# Substitutions in a nanobody against a Sulfitobacter NYN domain protein

The target is an RNase NYN domain-containing protein from Sulfitobacter.

Target sequence: MKPNLLIDGSNVLFWVGNKPQADIPALVTRALVARRFIPAVYFDNSIFLHMQQDLIDQLATLAHVVIAPAGTPADALLLEASGQGRRQIVSNDRFRAWRTQHPALQAKWLVTGRIEKGGRASFSKKLKPALL

Starting nanobody sequence: QVQLVESGGGLVQAGGSLRLSCAASGRTSGISAMGWFRRAPGKEREFVATINWSRGPTFYTDSVKGRFTISRDHAKNTVSLQMNSLRPEDTAVYYCAALLVYVLIARPEDVDYWGQGTRVTVSA

The two are predicted to dock like this:
């Protein structure tokens, strides 16, 4: 099945403690799959410095995992894959550096989130329900 | 354009080994990953393995983990698949694949360039 939601994995990696936490991308992805999304998770090529292979393999069982080529920011791939907002992007990044290349980018395409006490992921009210 | 040429297929008895190779030529600088798919008789192409071209991490379908090893050689622009402990259900045409954007469990629609295929037959 084709993905209907995009996850900025490189951003989500830092949602706890503002440092890379290797288990958070899977935690966020599981929460979205439980809401019946079919996610694609995007990472910069450098993800292999921050996540062990077994954690990346585990994530790939939950979602379509895309790794940007060396020298290409994952943000570029995310914004292209969004299809002018057809697919929302889960990220706390506002993509401000990308507004020249993507002048139509709208805040409603971006879904912010955090990890609550107790370890549960929560998302901004901008997240549209998954369509069946 | 990129051209992919496979070699190394053949007939082997169950429990045996084969090594497939795939040479890439042409405008190869944009390739992020290479890999292998296979098509068994009467089936659709299925993912076997990929390798990230620049950094080397690998990903395998469950049915081949521990038996197949994918590797790359930057100097020769080649990807190889070492297939050990072969089973009759591994019988298929094996296709080399090149991806401009690396997708870990790649599907046929994620592939940008295909080889022509090399036949592997594993007899009981």
């Amino acid at each position: 099945m084709k993905p209907n939601l995009l996850i900025d994995g490189s951003n989500v990696l830092f949602w706890v403690g503002n440092k890379p936490q290797a288990d958070i991308p899977a935690l966020v992805t599981r929460a979205l799959v439980a809401r019946r999304f079919i996610p694609a998770v995007y990472f910069d090529n450098s993800i292999f410095l921050h996540m062990q292979q077994d954690l990346i393999d585990q994530l790939a069982t939950l979602a379509h995992v895309v790794i940007a080529p060396a020298g290409t920011p994952a943000d570029a791939l995310l914004l292209e894959a969004s299809g002018q907002g057809r697919r929302q992007i889960v990220s706390n990044d506002r993509f401000r550096a990308w507004r020249t290349q993507h002048p139509a980018l709208q805040a409603k395409w971006l879904v912010t989130g955090r990890i609550e006490k107790g370890g549960r992921a929560s998302f901004s009210k901008k997240l549209k329900p998954a369509l069946l | 354009q990129v051209q992919l040429v496979e070699s190394g297929g053949g007939l082997v008895q169950a429990g045996g080994s084969l090594r497939l190779s795939c040479a890439a030529s042409g405008r190869t600088s944009g390739i992020s990953a290479m890999g292998w798919f296979r098509r068994a008789p009467g089936k659709e192409r299925e993912f076997v393995a990929t390798i990230n071209w620049s950094r080397g991490p690998t990903f395998y379908t469950d049915s081949v983990k521990g038996r197949f090893t994918i590797s790359r050689d930057h100097a020769k622009n080649t990807v190889s698949l070492q297939m050990n402990s072969l089973r009759p259900e591994d019988t298929a045409v094996y296709y080399c694949a090149a991806l401009l954007v690396y997708v870990l469990i790649a599907r046929p629609e994620d592939v940008d360039y295909w080889g022509q295929g090399t036949r592997v037959t594993v007899s009981a």

All structures and binding outcomes described here are computed by a model rather than measured.

## The CDR3 backbone at target Ile67

The first design has valine in place of the nanobody's Tyr102 (numbered sequentially along the chain). This CDR3 tyrosine rests against target Ile67, and their backbones share a hydrogen bond. The substitution is predicted to impair binding, so the starting nanobody remains the parent sequence. No reliable complex emerges, but valine, short and branched close to the backbone, may cover Ile67 poorly.

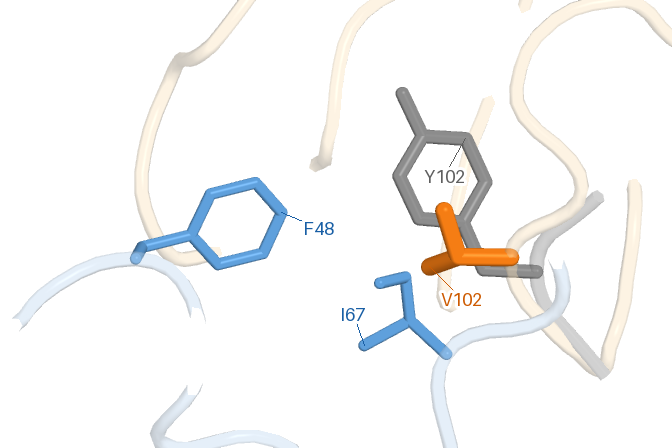
Valine (orange) in place of Tyr102 (gray), with target Phe48 and Ile67 (blue). Here and below, any dashes link polar atoms that lie close in one sampled model; the description keeps to bonds found in a majority of the models.

Proline in place of Val101 alters a residue that only grazes target Val66, Ile67 and Leu77. The modelled interaction gets weaker, and the binding pose is uncertain. Proline restricts the backbone and could distort the neighbouring pairing with Ile67.

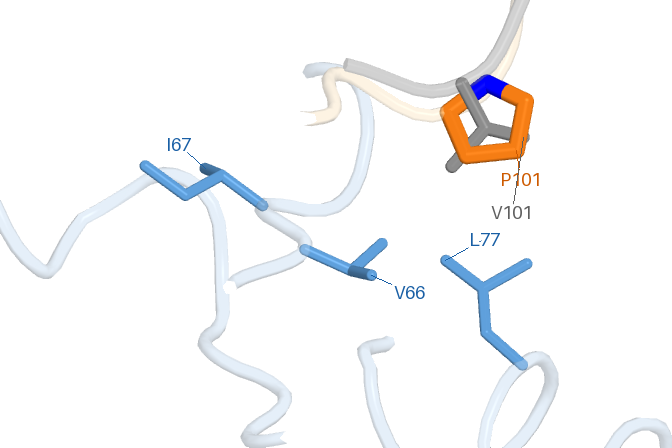
Proline in place of Val101, with target Val66, Ile67 and Leu77.

## CDR2 at target Phe48

In CDR2, tryptophan in place of Pro57 exchanges a compact ring lying on target Phe48 for a much larger one. The predicted effect is negative. With no dependable pose, crowding and loss of loop rigidity are both possible causes.

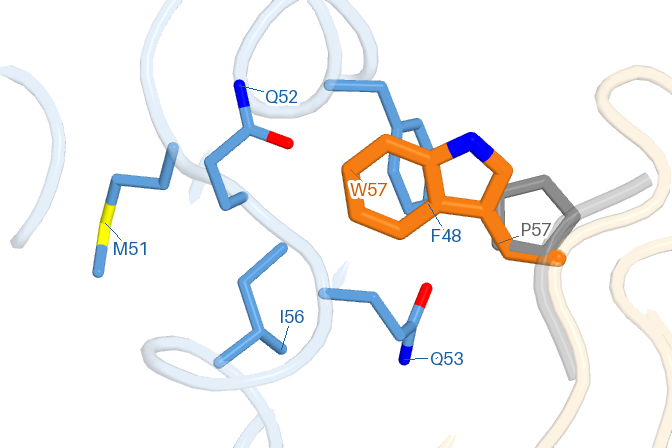
Tryptophan in place of Pro57, with target Phe48, Met51, Gln52, Gln53 and Ile56.

Valine in place of Asn52 removes a polar side chain in marginal contact with target Asn45 and Phe48. This is predicted to impair binding. The model cannot place the nanobody with confidence, and the asparagine's faint contacts do not explain the loss.

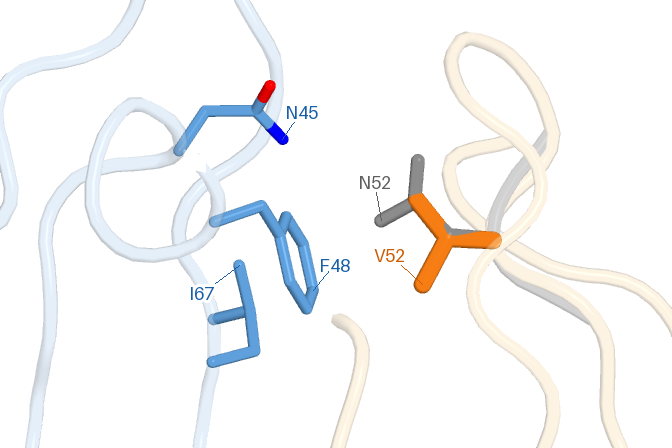
Valine in place of Asn52, overlaid on the parent's pose, with target Asn45, Phe48 and Ile67.

## The surfaces around target Ala60, Asn45 and His64

The next design has asparagine in place of Ile105, a CDR3 residue that sits against target Ala60. The modelled interaction gets stronger, and this design becomes the parent sequence. Asn105 only brushes target Ala60 and His64, so its contacts offer little explanation, although a polar group may suit a partly exposed position.

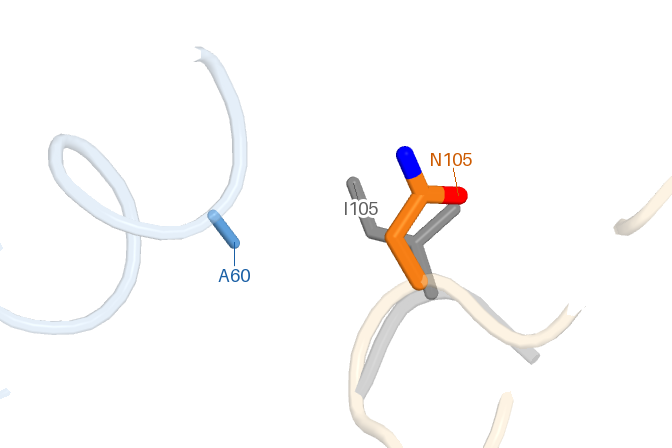
Asparagine in place of Ile105, with target Ala60.

Serine in place of Arg55 shortens a CDR2 side chain that hydrogen-bonds to target Asn45 and lies along both Asn45 and Phe48. The predicted effect is strongly negative, and no trustworthy pose results. Serine probably lacks the reach to cover Phe48 as arginine does.

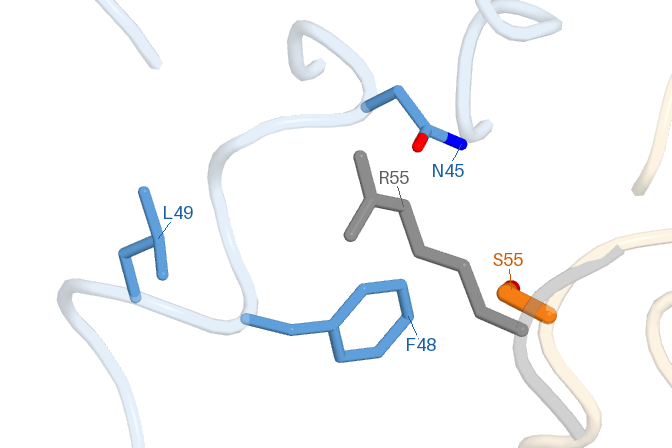
Serine in place of Arg55, with target Asn45, Phe48 and Leu49.

Isoleucine in place of Arg107 removes a CDR3 charge. The arginine leans on target His64 and hydrogen-bonds to it and to the backbone of target Met1. The substitution is predicted to improve binding greatly and joins Asn105 in the parent sequence.

Ile107 now lies against target Lys2, presumably using the hydrocarbon part of the lysine while relieving repulsion between positive charges. Elsewhere, the nanobody's Leu104 reaches target Ile56, and the backbone of its Asn105 bonds to target His64. In CDR2, Pro57 shifts from target Phe48 to Gln53, and Arg55 loses its hydrogen bond to target Asn45. The better overall fit appears to outweigh the bonds given up.

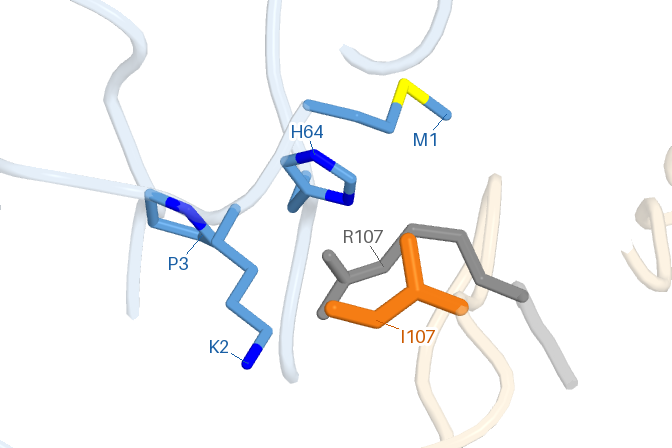
Isoleucine in place of Arg107, with target Met1, Lys2, Pro3 and His64.

## The target's Asp57 helix and N-terminus

Arginine in place of Phe59 replaces a CDR2 ring that covers Asp57 and Ala60 on a target helix. The modelled interaction gets much weaker. Arg59 merely skims target Asp57, Ala60 and Thr61, forming no salt bridge, and a new hydrogen bond from nanobody Asp110 to target His64 does not compensate. Close packing seems to matter more here than complementary charge.

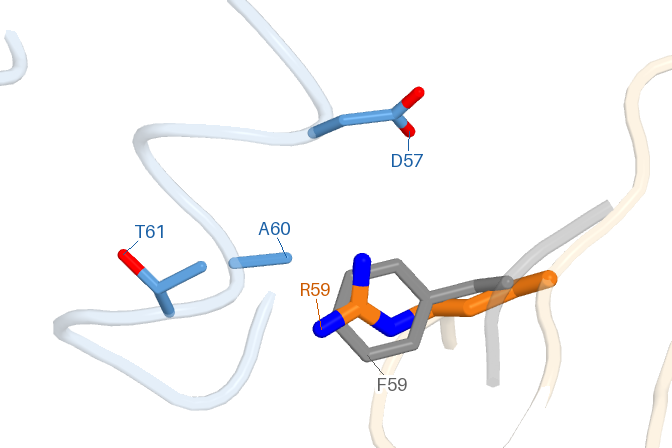
Arginine in place of Phe59, with target Asp57, Ala60 and Thr61.

Leucine in place of Phe59 presents an aliphatic group to the same helix surface. This is predicted to impair binding severely. Leucine hardly reaches target Asp57 and Ala60, which suggests that hydrophobicity is insufficient without the breadth of the ring.

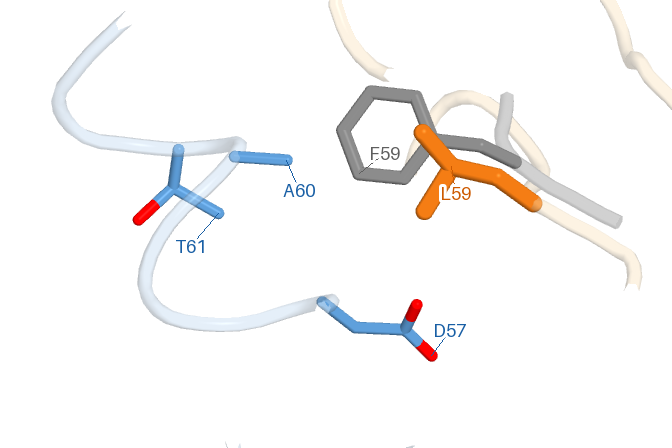
Leucine in place of Phe59, with target Asp57, Ala60 and Thr61.

Glycine in place of Ile107 removes the side chain that meets target Lys2. The predicted effect is large and negative. Gly107 holds no stable contact, and the nanobody's Pro57, Val101 and Val103 come away from target Gln53, Leu77 and Val66, respectively, although its Arg55 bonds to target Asn45 again. Isoleucine therefore seems to do more than remove a charge, perhaps steadying the whole loop.

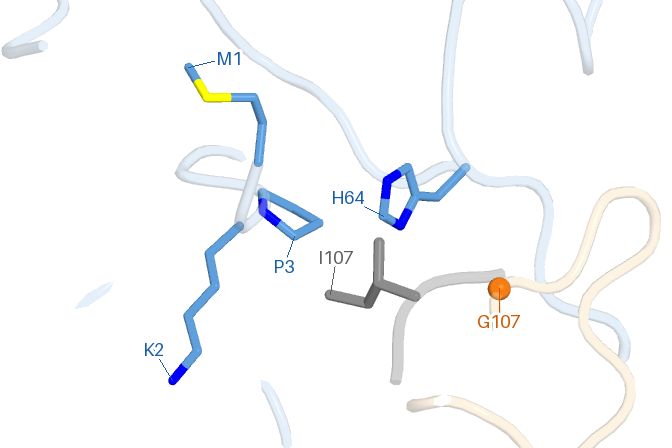
Glycine in place of Ile107, with target Met1, Lys2, Pro3 and His64.

Tryptophan in place of Leu104 enlarges a CDR3 residue that nestles among target Ile56, Ala60, Val65 and Ile67 and pairs with the Val65 backbone. The modelled interaction gets far weaker. Tryptophan keeps the pairing, reaches target Phe48 and Gln53 and hydrogen-bonds to target Asp57. Surrounding contacts rearrange, however: some form, while the nanobody's Phe59 leaves target Ala60 and its Val103 leaves target Val66. The bulky ring may gain its contacts by displacing more useful ones.

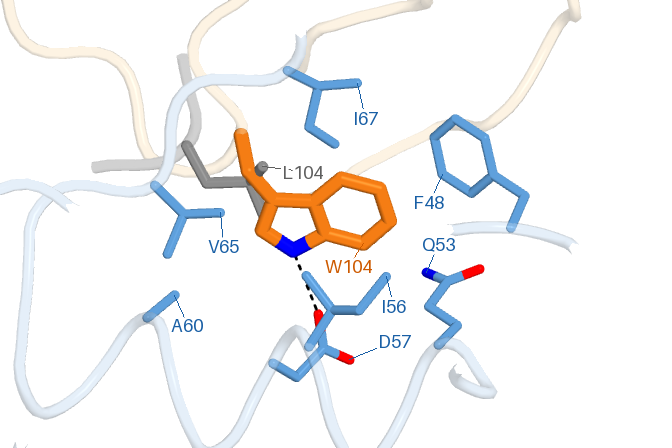
Tryptophan in place of Leu104, with target Phe48, Gln53, Ile56, Asp57, Ala60, Val65 and Ile67.

Another design has threonine in place of Glu109, the CDR3 residue that forms a salt bridge with target Lys2. It is predicted to impair binding. Threonine makes no lasting contact with the target, probably because it is both shorter and uncharged.

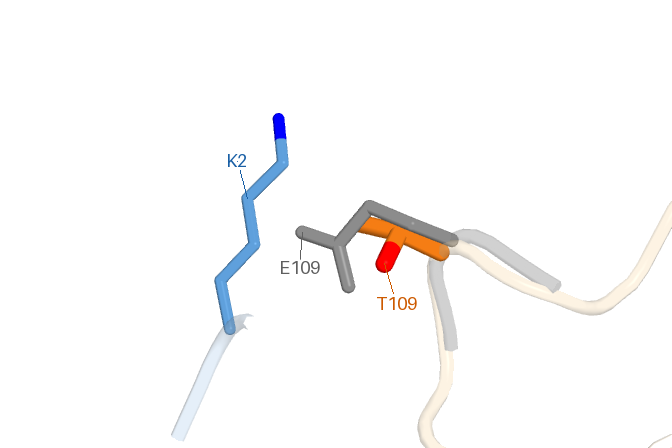
Threonine in place of Glu109, with target Lys2.

With glycine in place of Phe59, the side chain facing target Asp57 and Ala60 is absent. The predicted effect is strongly negative, and the model settles on no clear pose. Together with the arginine and leucine designs, this points to the ring as a support for CDR2 on the helix.

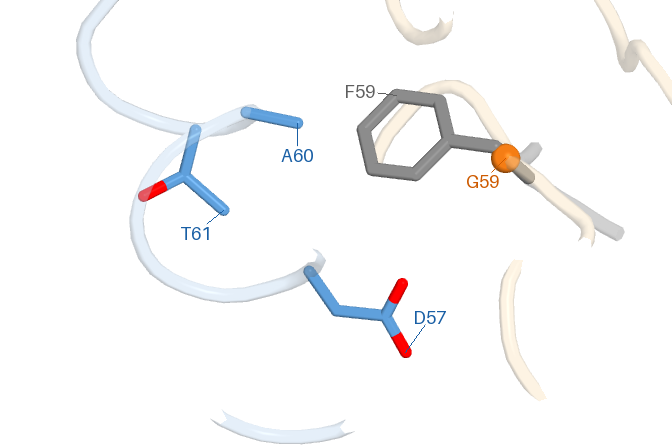
Glycine in place of Phe59, with target Asp57, Ala60 and Thr61.

## The target strand and its flanks

Tryptophan in place of Tyr102 enlarges a ring that, in the current parent sequence, touches target Phe48 as well as Ile67. The modelled interaction gets much weaker. Packing and backbone pairing with Ile67 persist, but the Phe48 contact disappears and nanobody Leu104 loses target Ile56. The rigid double ring may be awkward to accommodate beside the strand.

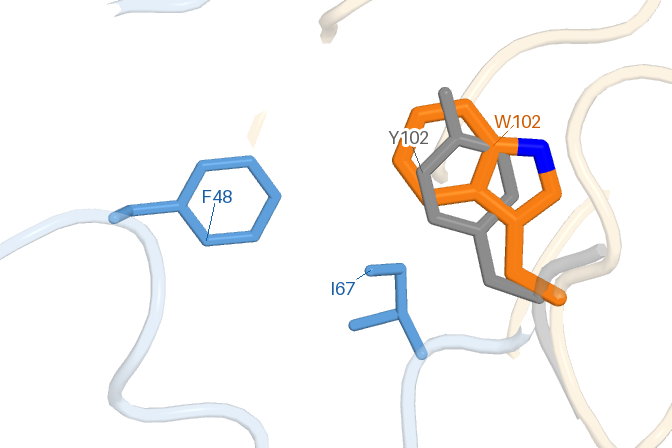
Tryptophan in place of Tyr102, with target Phe48 and Ile67.

Isoleucine in place of Asn105 restores the starting residue, now alongside Ile107. In this parent sequence the asparagine hydrogen-bonds to the backbone of target Ala60, and its own backbone bonds to target His64. The reversal is predicted to impair binding greatly and yields no reliable complex. The amide, whose hydrogen bonding isoleucine cannot reproduce, probably helps seat this part of CDR3.

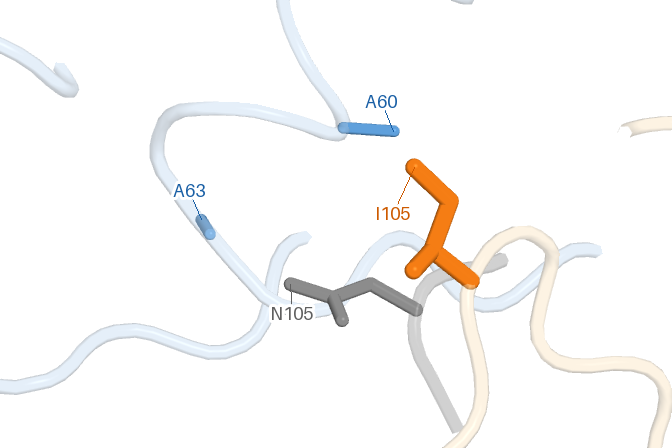
Isoleucine in place of Asn105, with target Ala60 and Ala63.

Tryptophan in place of Glu109 exchanges the acidic partner of target Lys2 for an aromatic group. The predicted effect is strongly negative. Tryptophan lies against target Lys2 and Pro3, and nanobody Asn105 gains packing against target Ala60, but the salt bridge is gone. As with threonine, the missing charge is a likely cause, and bulk may add a further cost.

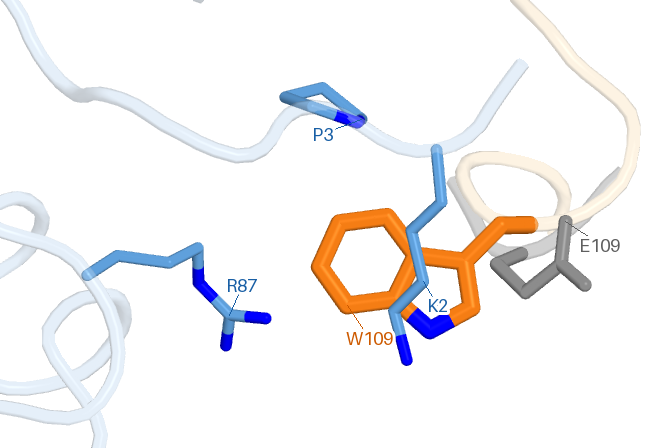
Tryptophan in place of Glu109, with target Lys2, Pro3 and Arg87.

Arginine in place of Asn52 lengthens a CDR2 residue that now just brushes target Phe48. The modelled interaction gets weaker. Arg52 settles onto Phe48, but nanobody Arg55 loses that ring and nanobody Val101 loses target Leu77. Since valine is also unfavorable here, a small polar residue may best preserve the arrangement of the loops.

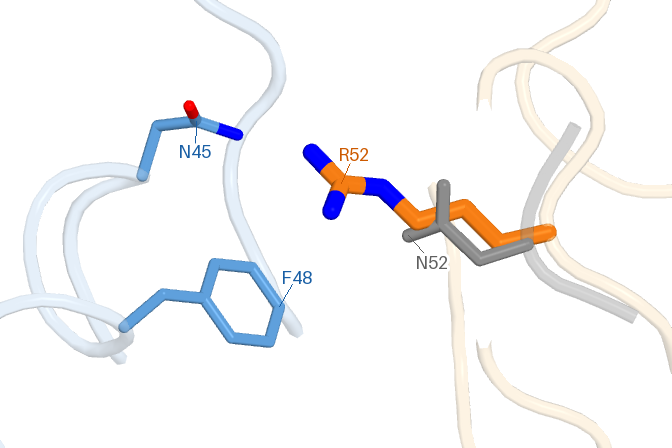
Arginine in place of Asn52, with target Asn45 and Phe48.

Leucine in place of Tyr102 puts an aliphatic side chain where the ring meets target Phe48 and Ile67. This is predicted to improve binding greatly, and the substitution is kept. Leu102 retains both packing and backbone pairing with Ile67, and nanobody Val101 gains contact with target Pro69.

Position 102 no longer touches Phe48, and nanobody Leu104 leaves target Ile56. The tryptophan design shares both losses, so they cannot by themselves explain its outcome. Leucine plausibly offers more reach than valine without the bulk of an aromatic ring.

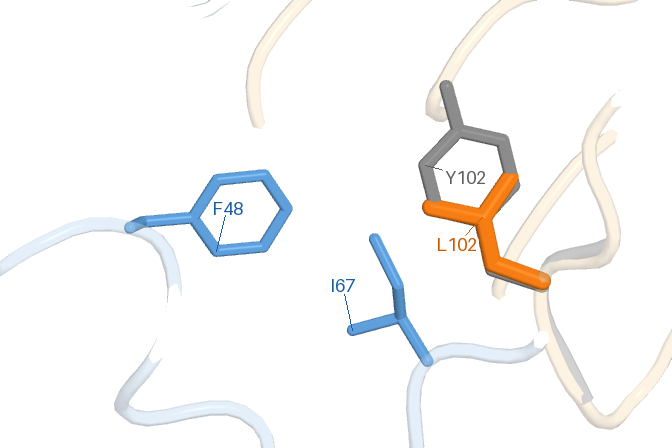
Leucine in place of Tyr102, with target Phe48 and Ile67.

## The interface as a whole

The best design combines leucine in place of Tyr102, asparagine in place of Ile105 and isoleucine in place of Arg107. Its predicted binding is far stronger than that of the starting nanobody, and its interface is modelled with confidence.

Final sequence: QVQLVESGGGLVQAGGSLRLSCAASGRTSGISAMGWFRRAPGKEREFVATINWSRGPTFYTDSVKGRFTISRDHAKNTVSLQMNSLRPEDTAVYYCAALLVLVLNAIPEDVDYWGQGTRVTVSA

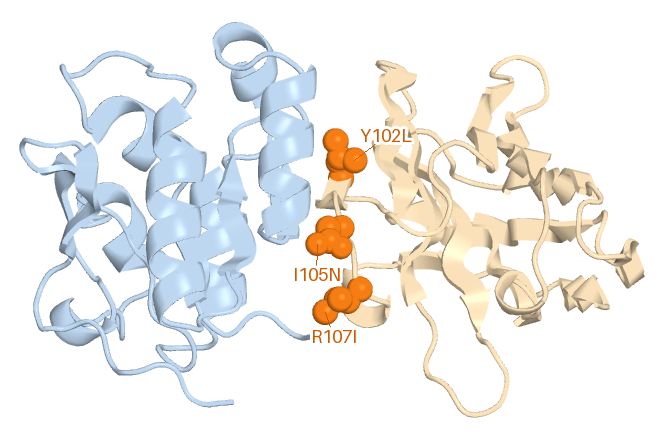
The whole final complex, with the target in pale blue, the nanobody in pale orange and the substituted side chains as orange spheres.

The predictions favor a binder whose CDR3 runs along the target strand, with Leu102 and Leu104 pairing with the backbones of target Ile67 and Val65. Leucine is preferred to tryptophan at both positions, and to tyrosine or valine at 102. Beside them, the binder's Val101 meets target Pro69 and Leu77, and its Val103 meets target Val66. Further along the loop, the favored residues are a hydrogen-bonding asparagine at 105, an aliphatic isoleucine at 107 and an acidic glutamate at 109. The latter two both lie against target Lys2, although the final model shows the glutamate packing there without the earlier salt bridge.

In CDR2, the predictions favor an aromatic Phe59 over target Asp57 and Ala60, a long Arg55 against target Phe48, a compact Pro57 at target Gln53 and a small polar residue at 52. They argue against proline at binder position 101, against trimming the side chains at 55, 59 or 107, and against adding bulk merely to gain contacts, since tryptophan weakens the modelled interaction at 57, 102, 104 and 109 alike.